The target is a Rad52/Rad22 family DNA repair protein from Chroococcales.

Target sequence: MKLAEILNNLAQPVPKQKISKKGIFKDKKKIDEIDYIAWYNLCDLLDERCGIDGWSWSIKDVNQISNRLTLTGVLTIYGDDKSLTREATGTEDVDCSQYGDPSSNSEAMALRRCCAKFGLGRDLWR

Starting nanobody, numbered sequentially along the chain: QVQLVESGGGLVQAGDSLRVSCAGSGFFSINRRTGWFRQAPGKEREFVASINFLGSTDYADSVRGRFTISRDNAESMMYLQMNSLKPEDTAVYYCAASNMLLSLSRGAEDYQYWGQGTQVTVSS

Modelled complex:
Amino acid sequence: MKLAEILNNLAQPVPKQKISKKGIFKDKKKIDEIDYIAWYNLCDLLDERCGIDGWSWSIKDVNQISNRLTLTGVLTIYGDDKSLTREATGTEDVDCSQYGDPSSNSEAMALRRCCAKFGLGRDLWR
Amino acid sequence: QVQLVESGGGLVQAGDSLRVSCAGSGFFSINRRTGWFRQAPGKEREFVASINFLGSTDYADSVRGRFTISRDNAESMMYLQMNSLKPEDTAVYYCAASNMLLSLSRGAEDYQYWGQGTQVTVSS
């Protein structure tokens, strides 16, 4: 599959079943709700739309300054003719361990942002 | 294509040591989040150990202090050194890999690539 065809596949709408919801709370009351794509569903979509060998994921520039973890995610899409790489940062408070893993949260953010740069799930970012 | 192949299983006596190995092939690099799970007959698959992209490790309580996970990135190999083996350690051991690099999650659902397994049998 040529890169242009893969990029068109990536930009197609995300199935409703792959979209998760997260409540936004203030004073123990739900005040809003957002849609997002969980990282494992993004990986499944990349496998389906690129092929299992059609993409790669790495990280670089992992830094911790004070209480903040930051990293750069690197997503590459491989076509039969050429490849395309896009990068995005992810960041999280190190102290979020009670409510999540800061490394997983930072990596998932970077992955979502990289995927959006390829059109995958972009509609959810409005 | 990503493939994971376990080796080094066998029959040993209680108290013995055994080292199982996992090799990656294709585009696979063992330099991601990888781990070991095991499944005894009639039981659900359970977490054993994991190592992330940065080398941070996690162990199930039942194996902590007896088992050591490690890897050799140059050879694309991951290992599980199992010391002081008990009959309760008898299981098929699976290596697994995740598309994510840093998390140490114990959940099997967070791993997308699995080997076929290697049998470890510990007789009393």
């Amino acid at each position: 599959m040529k890169l242009a065809e893969i990029l068109n596949n990536l930009a197609q709408p995300v199935p409703k079943q792959k979209i998760s919801k997260k409540g936004i709370f203030k004073d123990k009351k739900k005040i809003d709700e957002i849609d997002y794509i969980a990282w494992y569903n993004l990986c499944d979509l990349l496998d389906e739309r690129c092929g299992i060998d059609g993409w790669s994921w790495s990280i670089k520039d992992v830094n911790q300054i004070s209480n903040r973890l930051t990293l750069t995610g690197v997503l590459t899409i491989y076509g039969d003719d050429k490849s395309l790489t896009r990068e995005a940062t992810g960041t999280e408070d190190v102290d979020c361990s009670q409510y999540g893993d800061p490394s997983s949260n930072s990596e998932a953010m970077a992955l979502r942002r990289c995927c959006a740069k390829f059109g995958l799930g972009r509609d959810l970012w409005r | 294509q990503v493939q994971l192949v376990e080796s080094g299983g066998g029959l040993v006596q209680a108290g013995d040591s055994l080292r199982v190995s996992c090799a990656g092939s294709g585009f696979f690099s063992i330099n991601r989040r990888t781990g070991w799970f095991r499944q005894a007959p009639g039981k659900e698959r359970e977490f054993v150990a994991s190592i992330n992209f940065l080398g941070s490790t996690d162990y199930a309580d039942s194996v902590r202090g007896r088992f050591t996970i490690s890897r050799d990135n140059a050879e694309s190999m991951m290992y599980l050194q199992m010391n002081s083996l008990k009959p309760e350690d008898t299981a098929v051991y699976y290596c697994a890999a995740s598309n994510m690099l840093l998390s140490l999650s114990r959940g099997a659902e967070d791993y997308q690539y699995w080997g076929q397994g290697t049998q470890v049998t510990v007789s009393s």

Every structure and binding effect described here is a computational prediction rather than a measurement.

## Design 1

The starting nanobody is the first baseline. Its Asn99, in CDR3, rests against target Cys43 and Trp55, while Ser29 and Thr57 make no lasting contact. What do S29A, T57I and N99R do together?

Predicted binding is stronger, and this becomes the baseline. Arg99 keeps both contacts, adds a salt bridge to target Asp47 and hydrogen-bonds to the backbone of target Ile52 and Trp55. Its reach and positive charge plausibly help, although no design tests it alone.

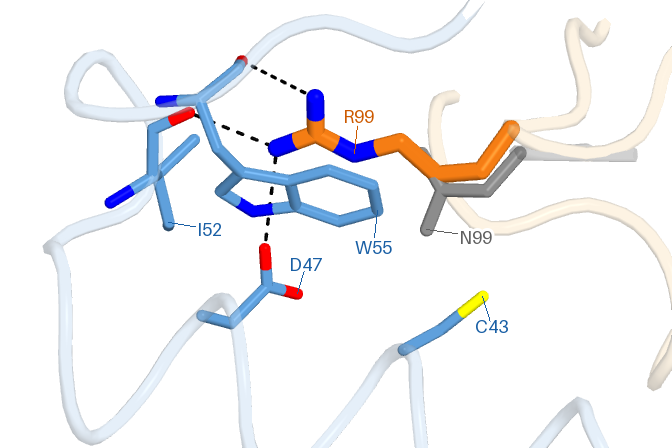
N99R near target Cys43, Asp47, Ile52 and Trp55, with the old side chain gray, the new one orange and target residues blue. The close-ups each come from a single predicted structure, whose polar contacts are dashed; the description keeps to bonds found in a majority of the models.

## Design 2

Binder Leu101 lies on target Trp57, Ser58 and Ile59, Leu102 on Ile59, Ser103 and Glu107, and Leu104 on Asp101. How do L101E, L102Q and L104E affect binding?

Predicted binding is much weaker, with no reliable pose, so the baseline stays. The mutations probably strip away hydrophobic packing while bringing negative charge toward the target's acidic residues.

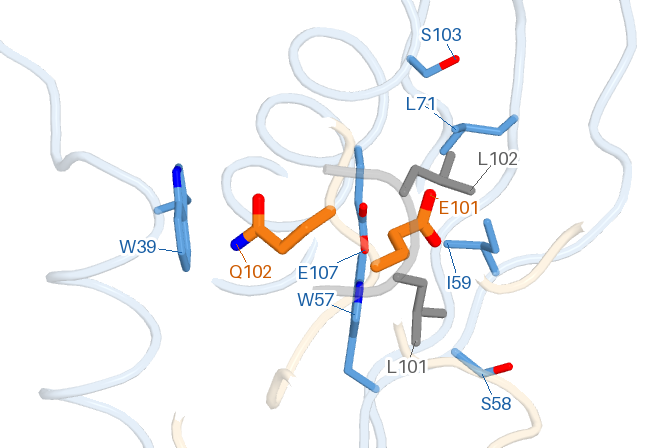
L101E and L102Q superimposed on the baseline pose, near target Trp57, Ile59 and Glu107.

## Design 3

Binder Phe27, in CDR1, touches target Ile52 and Asp53, and Leu102 sits against Ile59, Ser103 and Glu107. What follows from F27L with L102Y?

The pair gives far weaker predicted binding and is dropped. No trustworthy complex emerges. Tyrosine may fit poorly at 102, but losing the ring at 27 could also matter.

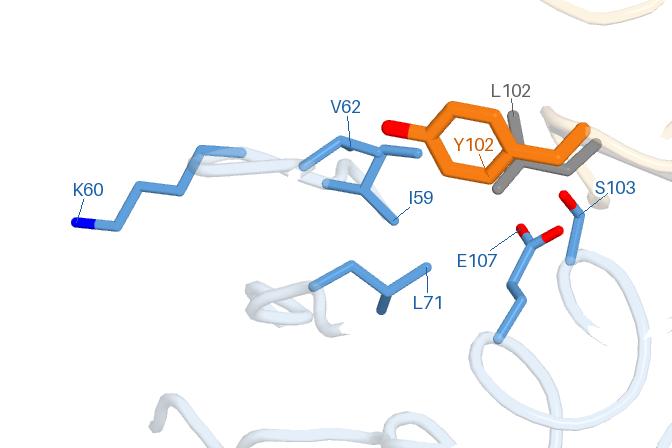
L102Y superimposed on the baseline pose, near target Ile59, Ser103 and Glu107.

## Design 4

Binder Ser103 grazes target Ser104 and Glu107, and binder Asp110 leans on target Trp39. What happens with S103G and D110E?

Both carry forward, since predicted binding is stronger. Glu110 reaches target Tyr40 as well as Trp39, while Gly103 only brushes the surface. Elsewhere, binder Arg33 gains target Trp39 and binder Leu101 loses target Trp57. Glutamate's extra length may help, as may glycine's freedom to bend the loop.

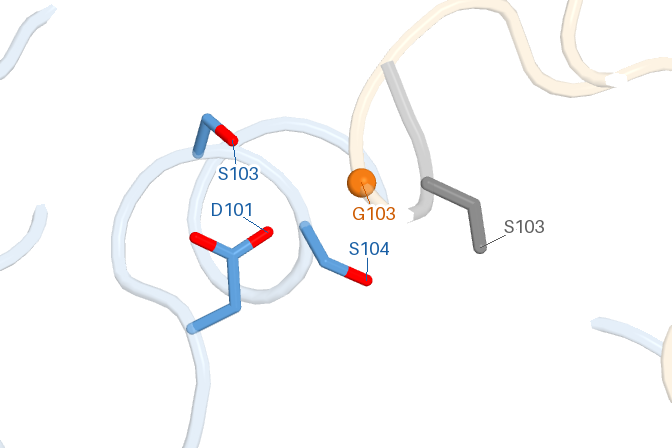
S103G beside target Asp101, Ser103 and Ser104.

## Design 5

Binder Leu101 now rests on target Ile59, and its backbone hydrogen-bonds to target Glu107. What does L101F change?

Predicted binding becomes stronger, making this the baseline. Phe101 keeps the hydrogen bond and spans target Trp57, Ser58 and Ile59. The broad ring probably covers this strand better than leucine does.

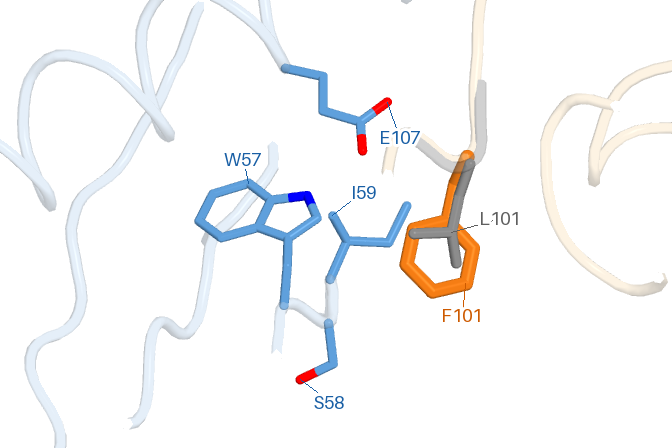
L101F with target Trp57, Ser58, Ile59 and Glu107.

## Design 6

Binder Phe101 covers that strand, Glu110 touches target Trp39 and Tyr40, and Tyr113 meets target Ile52 and hydrogen-bonds to Asp47. How does a design with F101I, E110W and Y113K fare?

Its predicted binding is much weaker, and it is discarded. Without a dependable pose the cause is uncertain, though removing two aromatic contacts at once may be costly.

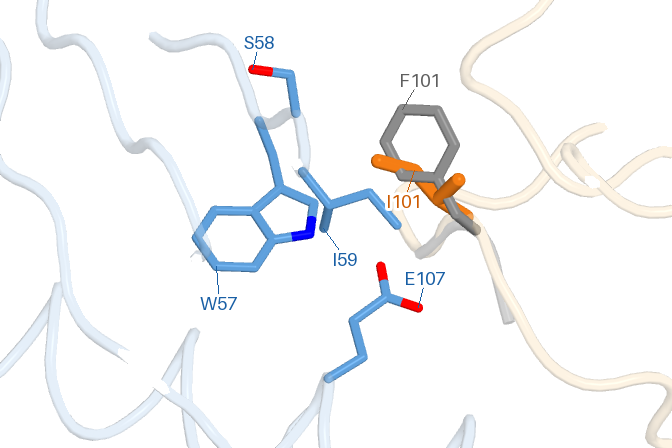
F101I with target Trp57, Ser58, Ile59 and Glu107.

## Design 7

Binder Ser98 skims target Trp39, and Glu109 lies against target Tyr40. What is the effect of S98D and E109D?

The baseline stands, because predicted binding is far weaker. Asp98 still skims Trp39, but Asp109 loses steady contact and binder Tyr113 leaves target Ile52. Aspartate may be too short at 109, or its charge may disturb the loop at 98.

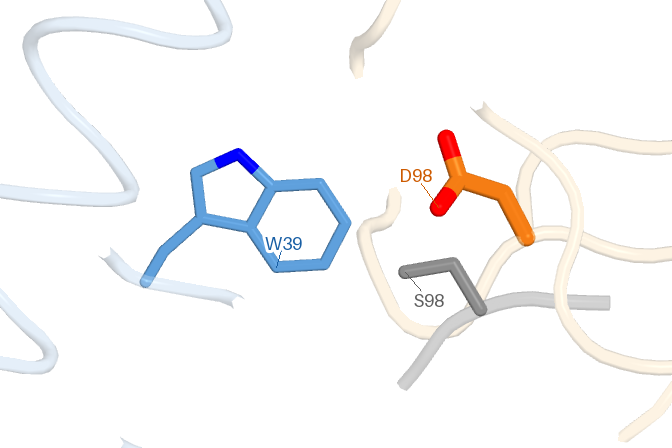
S98D beside target Trp39.

## Design 8

Binder Met100 nestles among target Trp39, Glu107, Ala108 and Leu111, while Leu102 contacts Ile59 and Ser103. What comes of M100H and L102E?

Much weaker predicted binding rules them out, and the pose is unresolved. Histidine may suit this largely nonpolar site less than flexible methionine, and Glu102 could repel target Glu107.

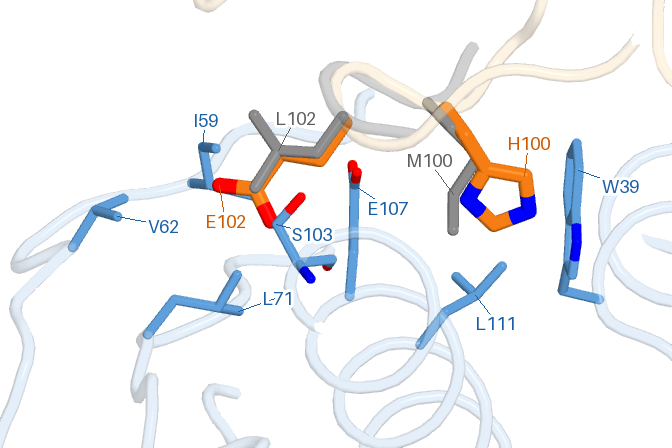
L102E and M100H superimposed on the baseline pose, near target Trp39, Ile59, Glu107 and Leu111.

## Design 9

In the binder's CDR2, Phe53, Ser56 and Asp58 currently lack steady contacts, while Gln112 in CDR3 touches target Cys43. What do F53L, S56K, D58N and Q112F produce?

They yield stronger predicted binding and form the new baseline. Leu53 meets target Ile59, and the unchanged Leu54 meets target Val62. Lys56 and Asn58 stay clear, Phe112 only grazes target Asp47 and Ile52, and binder Arg32, Arg33 and Arg99 give up some contacts. Hydrophobic packing by CDR2 may explain the gain, but no mutation is isolated.

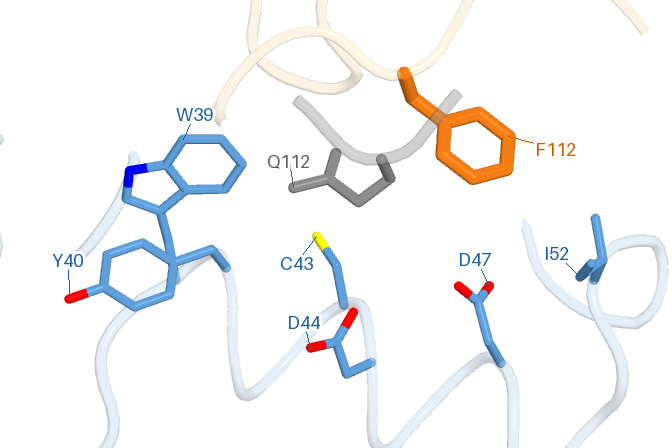
Q112F near target Cys43, Asp47 and Ile52.

## Design 10

Binder Phe28 and Ile30 in CDR1, and Ala108 in CDR3, have no persistent target contact. Where do F28G, I30L and A108P lead?

Predicted binding is weaker, so none is kept. The new residues also stay off the target, and the contacts do not explain the decline. A change in loop shape is possible.

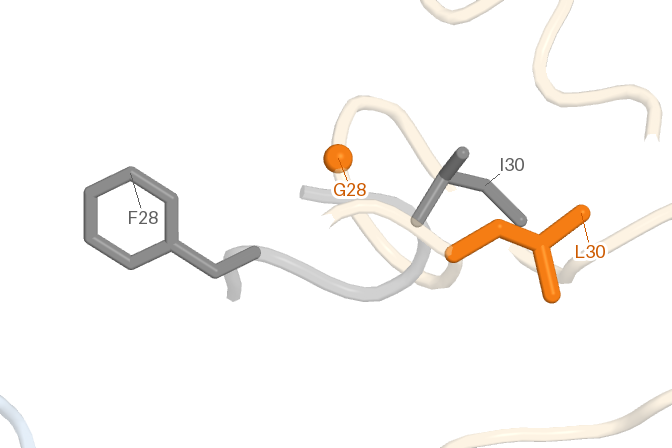
F28G and I30L, with no target residue close enough to draw.

## Design 11

Binder Phe101 lies along target Trp57, Ser58 and Ile59, and Glu110 rests on target Trp39. What results from F101D and E110D?

The design is set aside with far weaker predicted binding. Asp101 retains Ile59 and the backbone hydrogen bond, but loses Trp57 and Ser58 and places a negative charge near target Glu107. Asp110 hardly reaches Trp39. Repulsion and lost packing probably both contribute.

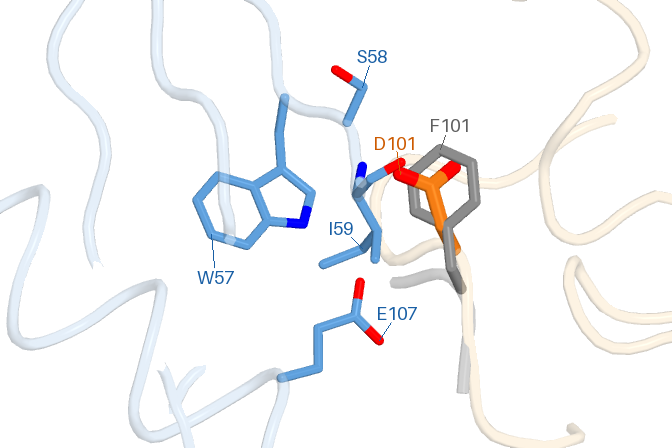
F101D with target Trp57, Ser58, Ile59 and Glu107.

## Design 12

Binder Leu54 touches target Val62, Met100 sits by Trp39, Glu107 and Ala108, and Phe101 and Leu102 share Ile59. How do L54W, M100F, F101I and L102W play out?

Predicted binding turns much weaker, leaving the baseline unchanged and no credible pose. All four residues remain hydrophobic, which suggests that size and shape matter too.

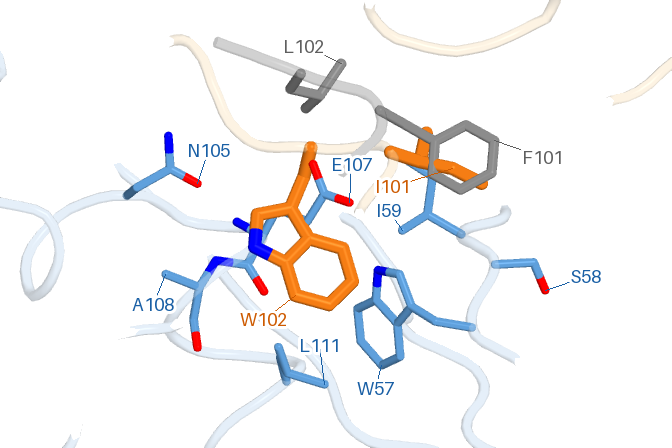
L102W and F101I superimposed on the baseline pose, near target Trp57, Ile59 and Glu107.

## Design 13

Binder Phe101 contacts target Trp57, Ser58 and Ile59. What does F101L alone do in this baseline?

It makes predicted binding far weaker, so phenylalanine stays. Leu101 touches the same residues and keeps the backbone hydrogen bond, so contact partners alone do not explain the loss. As in design 5, the ring likely fits more fully.

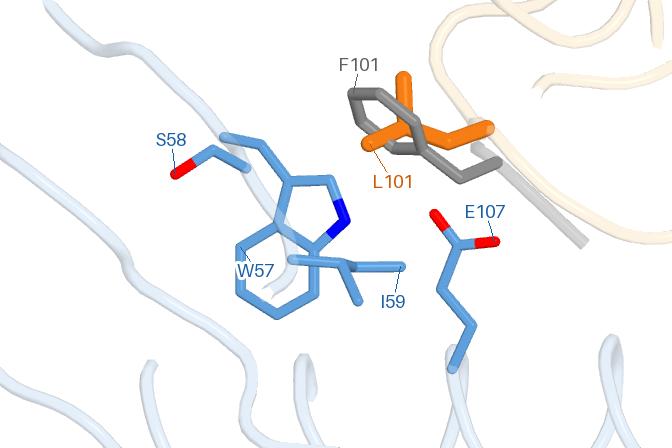
F101L with target Trp57, Ser58, Ile59 and Glu107.

## Design 14

Binder Phe28 has no steady partner on the target. What does F28G do by itself?

Predicted binding is essentially unchanged, and the baseline is retained. Gly28 makes no lasting contact either. The loss in design 10 therefore probably involves I30L or A108P, alone or in combination with the other changes.

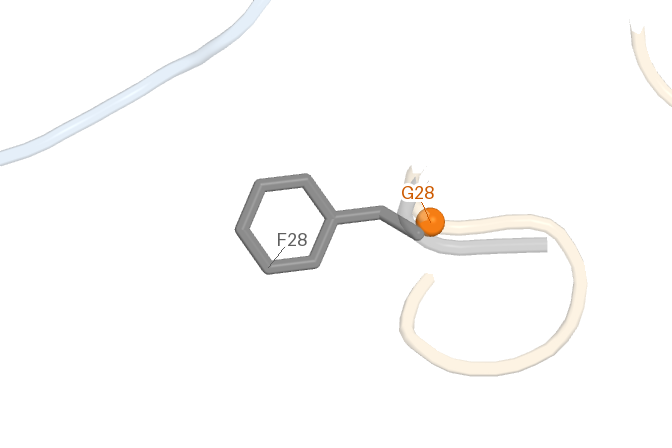
F28G, with no target residue near enough to draw.

## Design 15

Binder Arg33 brushes target Trp39, Leu53 touches Ile59, Leu54 touches Val62, and Phe101 covers Trp57 through Ile59. What happens with R33N, L53V, L54F and F101M?

With much weaker predicted binding and no convincing pose, the design is not adopted. Losing the ring at 101 is a plausible cause, but the other mutations may share responsibility.

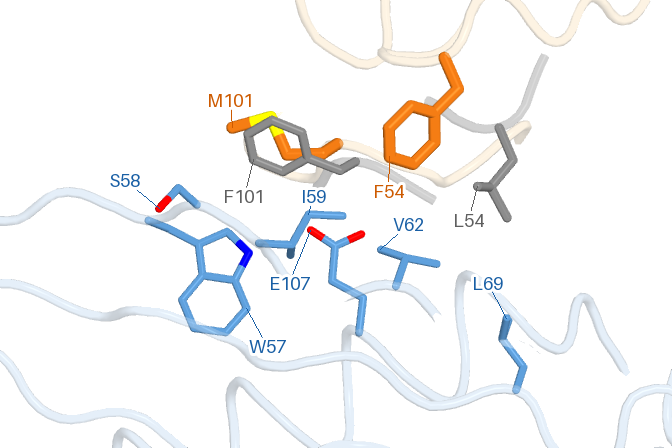
F101M and L54F near target Trp57, Ile59 and Val62.

## Design 16

Binder Leu53 sits against target Ile59, and Glu110 against target Trp39. What is the result of L53F and E110N?

Predicted binding is far weaker, and the baseline holds. Phe53 still touches Ile59, but binder Leu54 loses target Val62, and Asn110 has no steady contact. The ring may displace CDR2, while asparagine may be too short to pack well on Trp39.

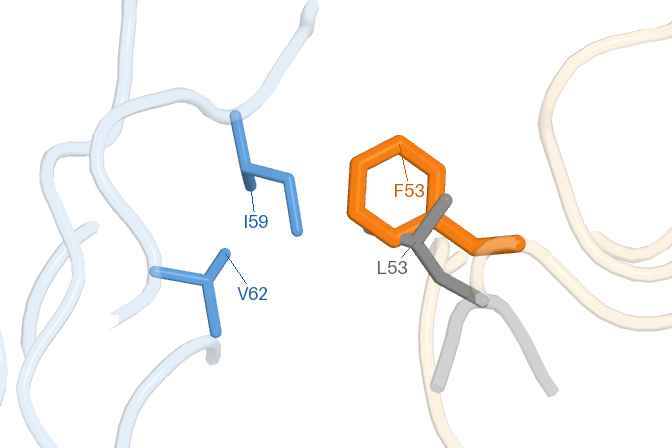
L53F beside target Ile59 and Val62.

## What the predictions favor

Design 9 is the best overall, with a confidently modelled interface and much stronger predicted binding than the start. It carries S29A, F53L, S56K, T57I, D58N, N99R, L101F, S103G, D110E and Q112F.

Final sequence: QVQLVESGGGLVQAGDSLRVSCAGSGFFAINRRTGWFRQAPGKEREFVASINLLGKINYADSVRGRFTISRDNAESMMYLQMNSLKPEDTAVYYCAASRMFLGLSRGAEEYFYWGQGTQVTVSS

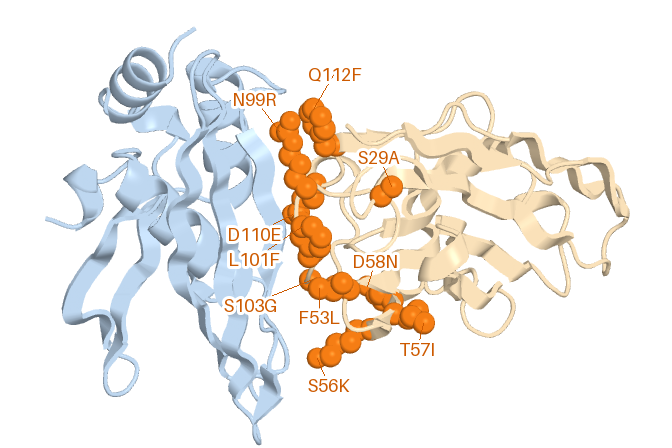
The final complex, with the target pale blue, the binder pale orange and side chains that differ from the start as orange spheres.

Binder positions 99 to 102 carry most of the interface. The clearest preference is phenylalanine at 101, lying along target Trp57, Ser58 and Ile59. The predictions also favor arginine at 99 to pair with target Asp47, methionine at 100 beside target Trp39 and Ala108, and leucine at 102 on target Ile59. The backbone at 101 and 102 hydrogen-bonds to target Glu107. Around this core, leucines at 53 and 54 cover target Ile59 and Val62, and glutamate at 110 reaches target Trp39.

The predictions argue against giving up the ring at 101. On evidence from combined mutations only, they also disfavor acidic residues at 101 or 102, bulky aromatics at 53, 54, 100 or 102, and shorter side chains at 109 or 110.